The target was CTO1 family protein C17G9.12c from Schizosaccharomyces pombe.

Target sequence: MLYIVDFDETITTYDTIHLLAEAVNKPEEWSVISDKYWQEYLAWREALPHSTTLTSYLPLLGGSRYLEEASIKRIEKSQYFSGLSEGALDNIVQLITLRAGFVEFINALVPDLRVSKTIFHVLSVNWSARVIEQTLLHHTDLTADLLCVHANDFDFDTSTNTTNGRILARNASSLLMNSTDKVREFRRIVQTDAVSSPLNVVYIGDSPTDFGCLQISPISILMRSNQKYYDILSRFEDVQLVDISEFPVQKAVPGKKIIYTCSDWCAIQKAFLA

Starting nanobody, numbered sequentially along the chain: QWQLVESGGGLVQAGGSLRLSCTASGFTFSNYAMGWYRQTAGNEREWVAFIGTAGDTTYADSVKGRFTISRDNAKNTVYLQMNSLKPEDTAVYYCATHRYYGSWSSFDYWGQGTPVTVSS

Predicted complex (target, then binder):
């Protein structure tokens, strides 16, 4: 099994990006950046046409690229994330809680990961691949050689061993900001790892940034982090939502993509590792 | 813990006015943008108005010129003045704050909602 998994609200209980901004502890400066982003985001959302299919919805999600890029550019120009130590980033790990059953699920996979029967990747729009890695290494039996994180990361000045204010792609061809970017990197991961060994591919995510990968993955799981995202998918004529306890479905509805749903990792473990 | 409490909803005739209030507690109100949203049965919550920490405002097209968002940081309160009300404005109105960053991050600090009914 090749696992490709979102981080925020899929592995973690809550979103973690705001913890990065809070670690800088300049809330008035952050408010200026955040206000501009939210103004642009709300205007973009207001202009979105209605969609009745996931296939027609995905290109509309890709339209957010310009506002996501503009926000990253403002963050870099302001130098907001300049001067963070590795220790400051590592302290964020202590504030992160993991979704029920994840530690047990991953620790059950470790023997198969060591012999390459199973492969595990994280694919995230988060701004700190370091925080993702340290969270997983701290809470699980994963070792660095068993884990590959595809995300954004803070660039470091090697002379000061602190962040220099830039946000760069890590293990990705360019910045990861939206659903289209995640699809691009999903395909690169599958092409690289599927060349030498045909594994079933599982994508697990929770939000609209995952919807592109949920459409194209052979096995797709929605982690029910928010009822709003479930409701969006449930209205699409080309989607069939199925509780993970019914895996694998024996009768697919023609013309519909099966997306399995669950609320925790215990349900995934029962379905795949039982 | 962060709390938002809406008030001021009710029944009003078309063409009338209402003023909604939302009082915040448990966080530094002046550091956060505030928004008003509304929801009708069977539909997603839709954005209505936004006010930034510097007081700059943005409105959904459907309410421009009729609704005014304002804030009083000394009272930890955001307001929505709704004028020239239409039956289409009938909804449950929510105030919200945007702690999280990113287009699909949850912003989970919502009030309980205040119902507004506009009769024809």
């Amino acid at each position: 099994m090749l696992y490709i998994v979102d981080f925020d609200e899929t592995i973690t209980t809550y979103d973690t990006i705001h913890l990065l901004a809070e670690a800088v502890n300049k809330p008035e400066e952050w408010s200026v950046i955040s206000d501009k982003y939210w103004q642009e985001y709300l205007a973009w959302r207001e202009a979105l046409p209605h969609s009745t299919t996931l296939t027609s919805y995905l290109p509309l999600l890709g339209g957010s690229r310009y506002l996501e890029e503009a926000s990253i550019k403002r963050i870099e120009k302001s130098q907001y994330f300049s001067g963070l130590s590795e220790g400051a980033l590592d302290n964020i790990v202590q504030l992160i809680t993991l979704r029920a059953g994840f530690v047990e699920f991953i620790n059950a996979l470790v023997p198969d990961l060591r012999v390459s029967k199973t492969i595990f990747h994280v694919l995230s729009v988060n701004w700190s691949a370091r925080v993702i890695e340290q969270t997983l290494l701290h809470h699980t039996d994963l070792t660095a050689d068993l884990l590959c994180v595809h995300a954004n990361d803070f660039d470091f000045d090697t002379s000061t061993n602190t962040t220099n204010g830039r946000i760069l792609a890590r293990n990705a061809s360019s910045l990861l900001m939206n659903s289209t970017d995640k699809v691009r990197e999903f395909r690169r991961i599958v092409q690289t790892d599927a060349v030498s060994s045909p594994l079933n591919v599982v994508y697990i995510g929770d939000s609209p940034t995952d919807f592109g990968c949920l459409q194209i993955s052979p096995i797709s799981i929605l982690m029910r982090s928010n009822q709003k995202y479930y409701d969006i998918l449930s209205r699409f004529e080309d989607v069939q939502l199925v509780d993970i306890s019914e895996f694998p479905v024996q009768k697919a509805v023609p013309g519909k993509k099966i997306i399995y749903t669950c609320s925790d990792w215990c349900a995934i473990q029962k379905a795949f590792l039982a | 813990q962060w709390q938002l409490v809406e008030s001021g909803g009710g029944l009003v005739q078309a063409g009338g006015s209402l003023r909604l209030s939302c009082t915040a507690s448990g966080f530094t109100f002046s550091n956060y943008a505030m928004g008003w949203y509304r929801q009708t049965a069977g539909n997603e919550r839709e954005w209505v108005a936004f006010i930034g920490t510097a007081g700059d405002t943005t409105y959904a097209d459907s309410v421009k010129g009729r609704f005014t968002i304002s804030r009083d940081n000394a009272k930890n309160t955001v307001y929505l003045q709704m004028n020239s009300l239409k039956p289409e404005d009938t909804a449950v109105y929510y105030c919200a704050t945007h702690r999280y960053y990113g287009s699909w991050s949850s912003f989970d600090y919502w009030g309980q909602g205040t119902p507004v009914t506009v009769s024809s």

Every structure and effect on binding below was computed, not measured.

## Mutant 1

The modeled complex suggested that Y101H with S106Y, both in CDR3, loosened binding relative to the starting parent. H101 reached target D15 but gave up the tyrosine's packing against target W30, S34, Y37, I75 and W127. Y106 traded hydrogen bonds to target E9 and N226 for contact with K228. Either loss could have mattered, and neither edit was kept.

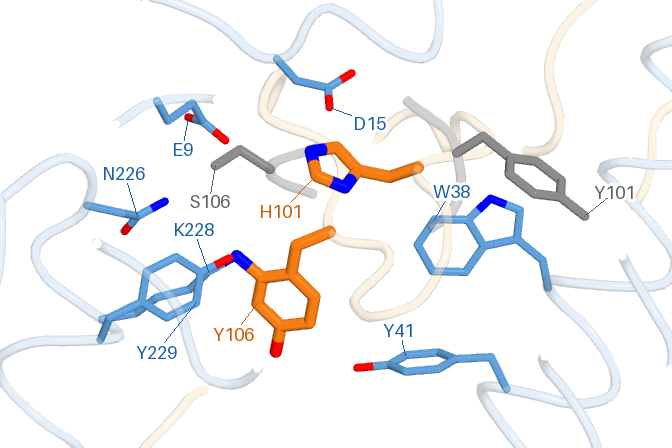
Y101H and S106Y near target D15 and K228, with old side chains gray, new ones orange and target residues blue. Each close-up shows one of several predicted models, with close polar atoms joined by dashes; only those that persist from model to model count as bonds in the text.

## Mutant 2

T53N and D56N in CDR2, with R99H and S103R in CDR3, sharply reduced predicted binding. R103 formed salt bridges with target D6, E9 and D206, but those from binder R99 to target E22 and binder E44 to target R235 disappeared. The new charge pairs apparently could not offset the disruption. The parent stayed.

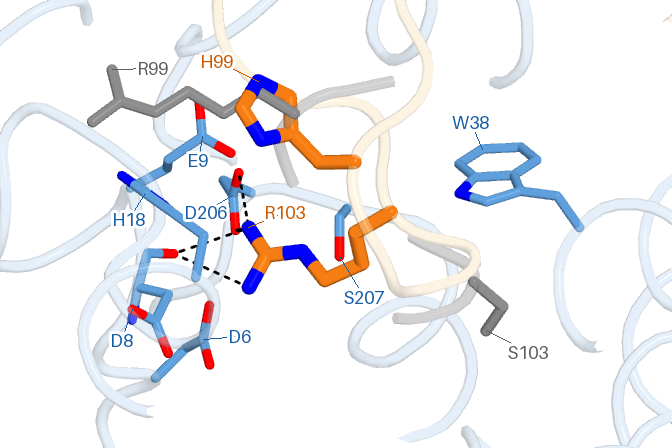
S103R and R99H near target D6, E9, W38 and D206, with the parent laid onto the new pose.

## Mutant 3

With framework D61K and CDR3 edits Y101W, W104G and S106Y, the interface was predicted to bind better. The pose shifted: W101 lay against target H18, A21, E22 and W30, Y106 met target W38, and K61 made a backbone hydrogen bond to target E46. G104 lost the tryptophan's contacts, though shedding that bulk may have let the loop resettle. All four edits entered the new parent.

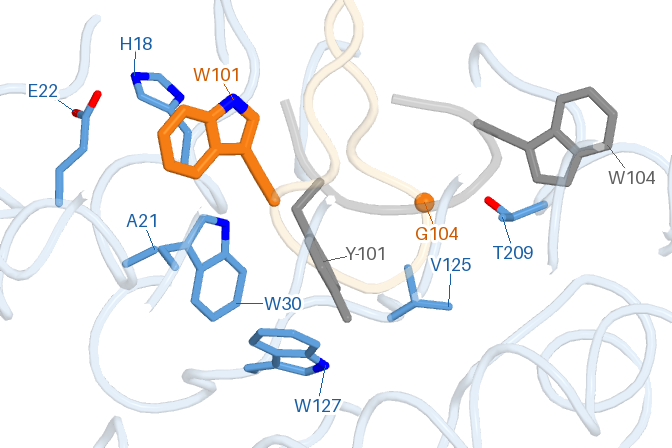
Y101W and W104G with target H18, A21, E22, W30 and T209.

## Mutant 4

Modeling suggested that A33H in CDR1 with R99L in CDR3 left binding about the same. H33 gained packing against target W38, while leucine could not supply the arginine's hydrogen bond to target S31. Gain and loss may have canceled, and the parent was retained.

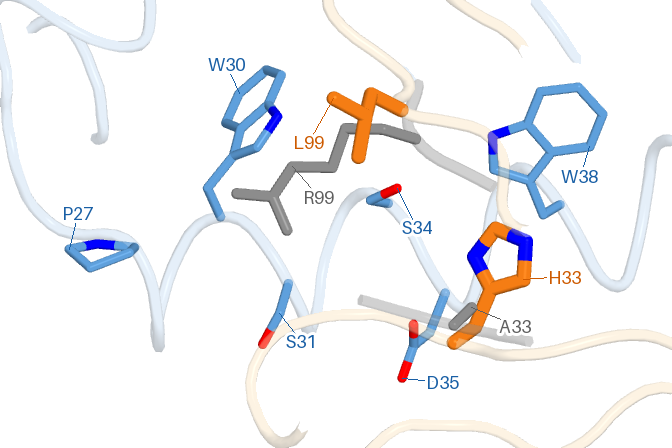
R99L and A33H near target S31, D35 and W38.

## Mutant 5

In this binder, the CDR2 edit T58L did not appreciably alter predicted binding. Leucine rested against target Q39, which threonine had only grazed, but a hydrophobic contact with this polar residue probably offered little. The edit was dropped.

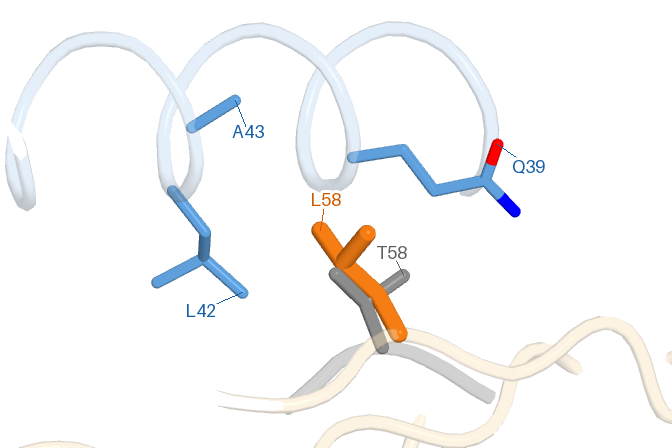
T58L beside target Q39, L42 and A43.

## Mutant 6

The mutant with G35A in CDR1 and W101Y in CDR3 was predicted to bind slightly better and became the parent. Y101 still covered target H18, A21 and W30, though no longer E22, and binder Y100 gained contact with target W38. Binder position 35 had no lasting target contact before or after, so any contribution from it was presumably indirect.

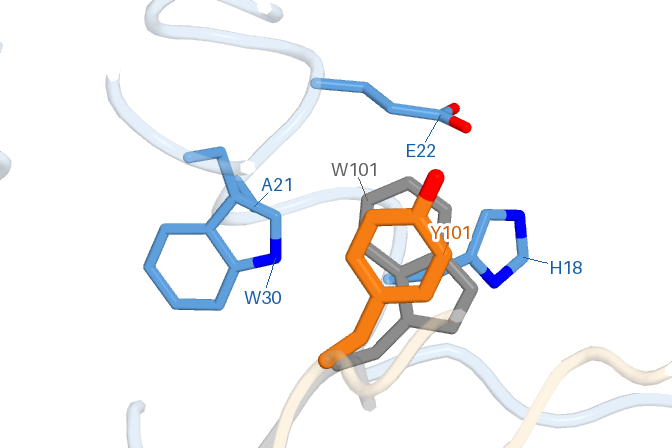
W101Y with target H18, A21, E22 and W30.

## Mutant 7

In the modeled complex, G102W with S105N in CDR3 greatly loosened binding. Glycine had only brushed target I17 and W127, whereas W102 pressed against target Y37 and W38 in a shifted pose. N105 left target D15 and I17 for E9, K228 and Y229. The larger residues may not have fitted the parent's loop arrangement, and both were discarded.

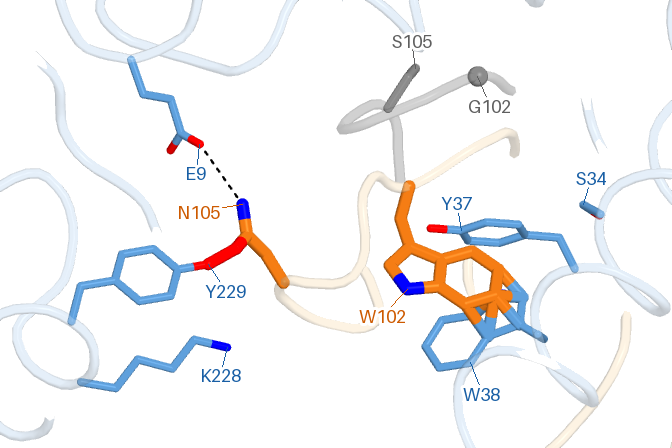
S105N and G102W near target E9, Y37, W38 and Y229, with the parent laid onto the new pose.

## Mutant 8

The CDR3 pair S103P and G104N reduced computed binding. Proline packed against target E68, V125 and M177 but lacked the serine's hydrogen bond to the M177 backbone. N104 hydrogen-bonded to target S207 and T209, where glycine had no stable partner. The pose moved, perhaps because the loop lost flexibility, and the parent stayed.

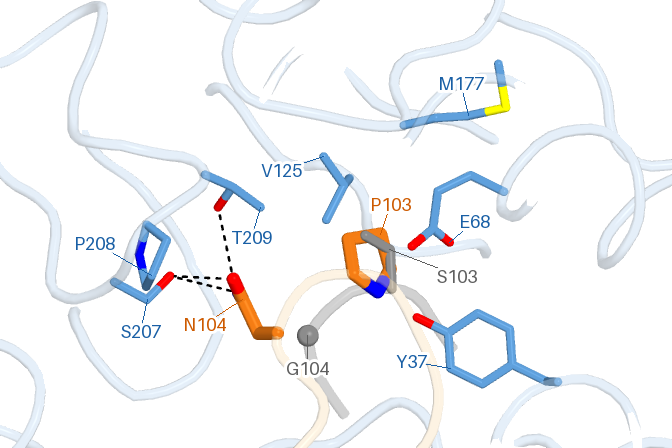
S103P and G104N near target E68, V125, M177, S207 and T209.

## Mutant 9

For Y101L in CDR3, the interface was predicted to bind about as well as the parent's. Leucine kept contact with target H18 but not A21 or W30, while binder Y100 picked up target E68. An aromatic ring at 101 therefore seemed dispensable in this pose. The edit was not carried forward.

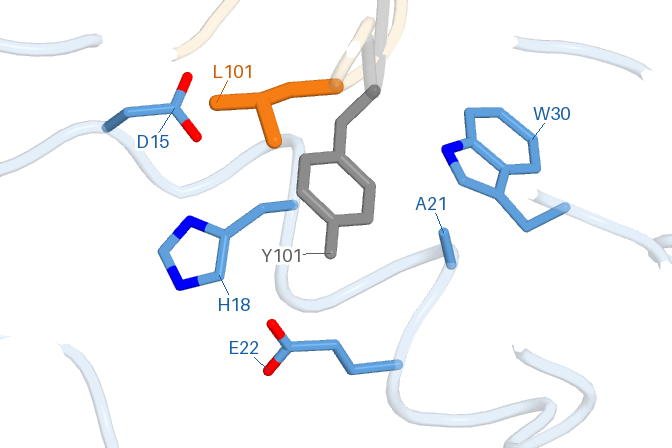
Y101L with target H18, A21 and W30.

## Mutant 10

The model suggested that S103P with Y109H, both in CDR3, tightened binding, and this mutant became the parent. P103 exchanged the hydrogen bond to target M177 for packing against V125 and W127, nonpolar partners suited to its ring. Binder Y100 gained a hydrogen bond to target E68. Position 109 made no stable target contact either way, so proline was the likelier contributor, although it was not tested alone.

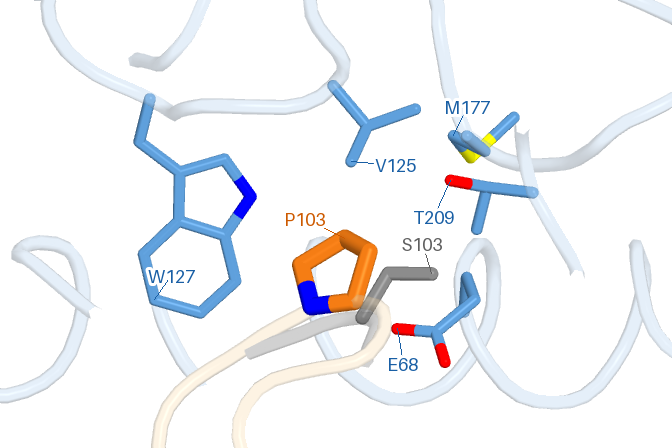
S103P beside target E68, V125, W127 and M177.

## Mutant 11

Together, Y106H, F107W and H109Y in CDR3 left predicted binding essentially unaltered. H106 preserved the tyrosine's hydrogen bond to target Y37 and its packing against Y37 and W38. W107 newly reached target D15 and H18, but binder Y100 lost target W38, possibly offsetting that gain. No edit was kept.

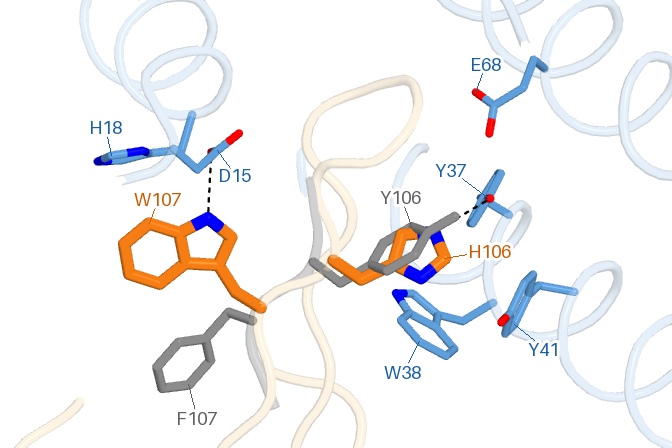
Y106H and F107W near target D15, H18, Y37 and W38.

## Mutant 12

With S105Y in CDR3, the interface was predicted to bind worse. Tyrosine still hydrogen-bonded to target D15 and added E9, but it left target I17. The pose shifted, and binder N31 and R99 lost their hydrogen bonds to target S31. The ring was probably too large for the serine's place, so the parent's small residue remained the better fit and was retained.

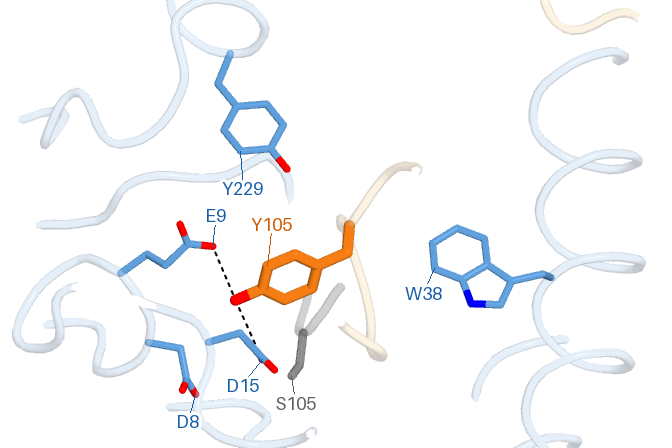
S105Y near target E9 and D15, with the parent laid onto the new pose.

## Mutant 13

Modeling indicated that the CDR3 edits Y106H, F107Y and H109L loosened binding. H106 held on to target W38 but lost the packing and hydrogen bond with target Y37. Positions 107 and 109 still had no stable target contact that might have compensated. The parent stayed.

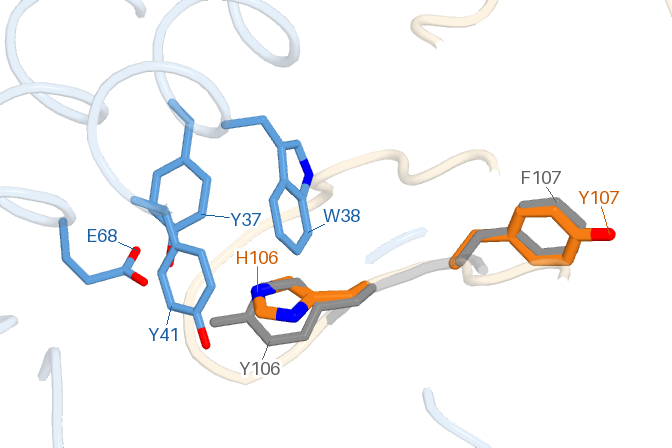
Y106H and F107Y with target Y37, W38, Y41 and E68.

## Mutant 14

In this binder, Y106H, F107Y and D108Q in CDR3 made little difference to predicted binding and were not kept. Here H106 retained the hydrogen bond to target Y37, Y107 reached target D15 and H18, and Q108 lay against target W38, which aspartate had only skimmed. These contacts may explain why it fared better than mutant 13.

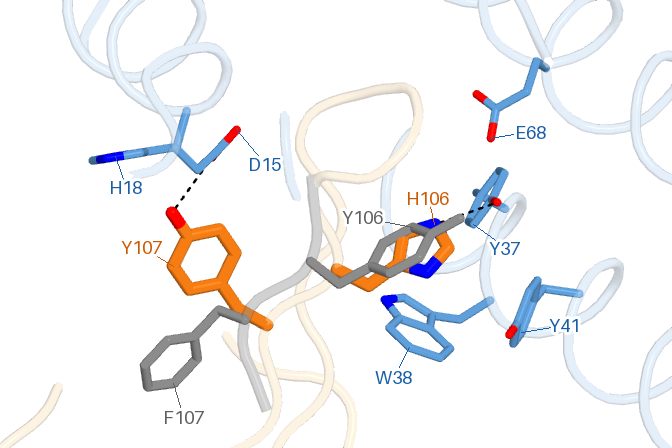
Y106H and F107Y with target D15, H18, Y37 and W38.

## The resulting design

Mutant 10 was best overall, with a confidently modeled interface and far better predicted binding than the start. It carried G35A, D61K, S103P, W104G, S106Y and Y109H, with position 101 back at tyrosine.

Final sequence: QWQLVESGGGLVQAGGSLRLSCTASGFTFSNYAMAWYRQTAGNEREWVAFIGTAGDTTYAKSVKGRFTISRDNAKNTVYLQMNSLKPEDTAVYYCATHRYYGPGSYFDHWGQGTPVTVSS

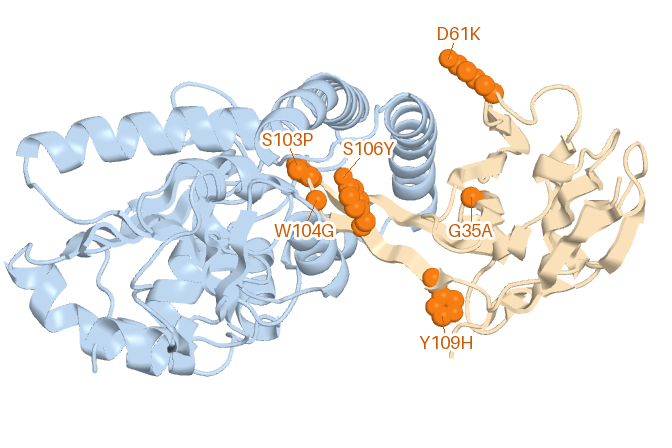
The final complex, with the target pale blue, the binder pale orange and side chains that differ from the start as orange spheres.

The predictions favored aromatic packing along the target's helical stretch from W30 to E46. Binder W47 and F50 together covered target W38, L42 and E46, while binder Y100 sat among target W30, Y37, W38 and W127. Polar contacts joined binder T53 to target D35, binder R99 to target S31, and binder E44 to target R45 and R235. None of these positions was edited alone.

In CDR3, the favored combination had glycines at 102 and 104, proline at 103 against target V125 and W127, a small hydrogen-bonding residue at 105 facing target D15, and a ring at 106 able to hydrogen-bond to target Y37. Position 101 accepted tyrosine or leucine. The predictions argued against bulk at 105 and, less directly, at 102 and 104. Mutants that newly reached target E9 or S207 all had weaker predicted binding despite their added polar contacts.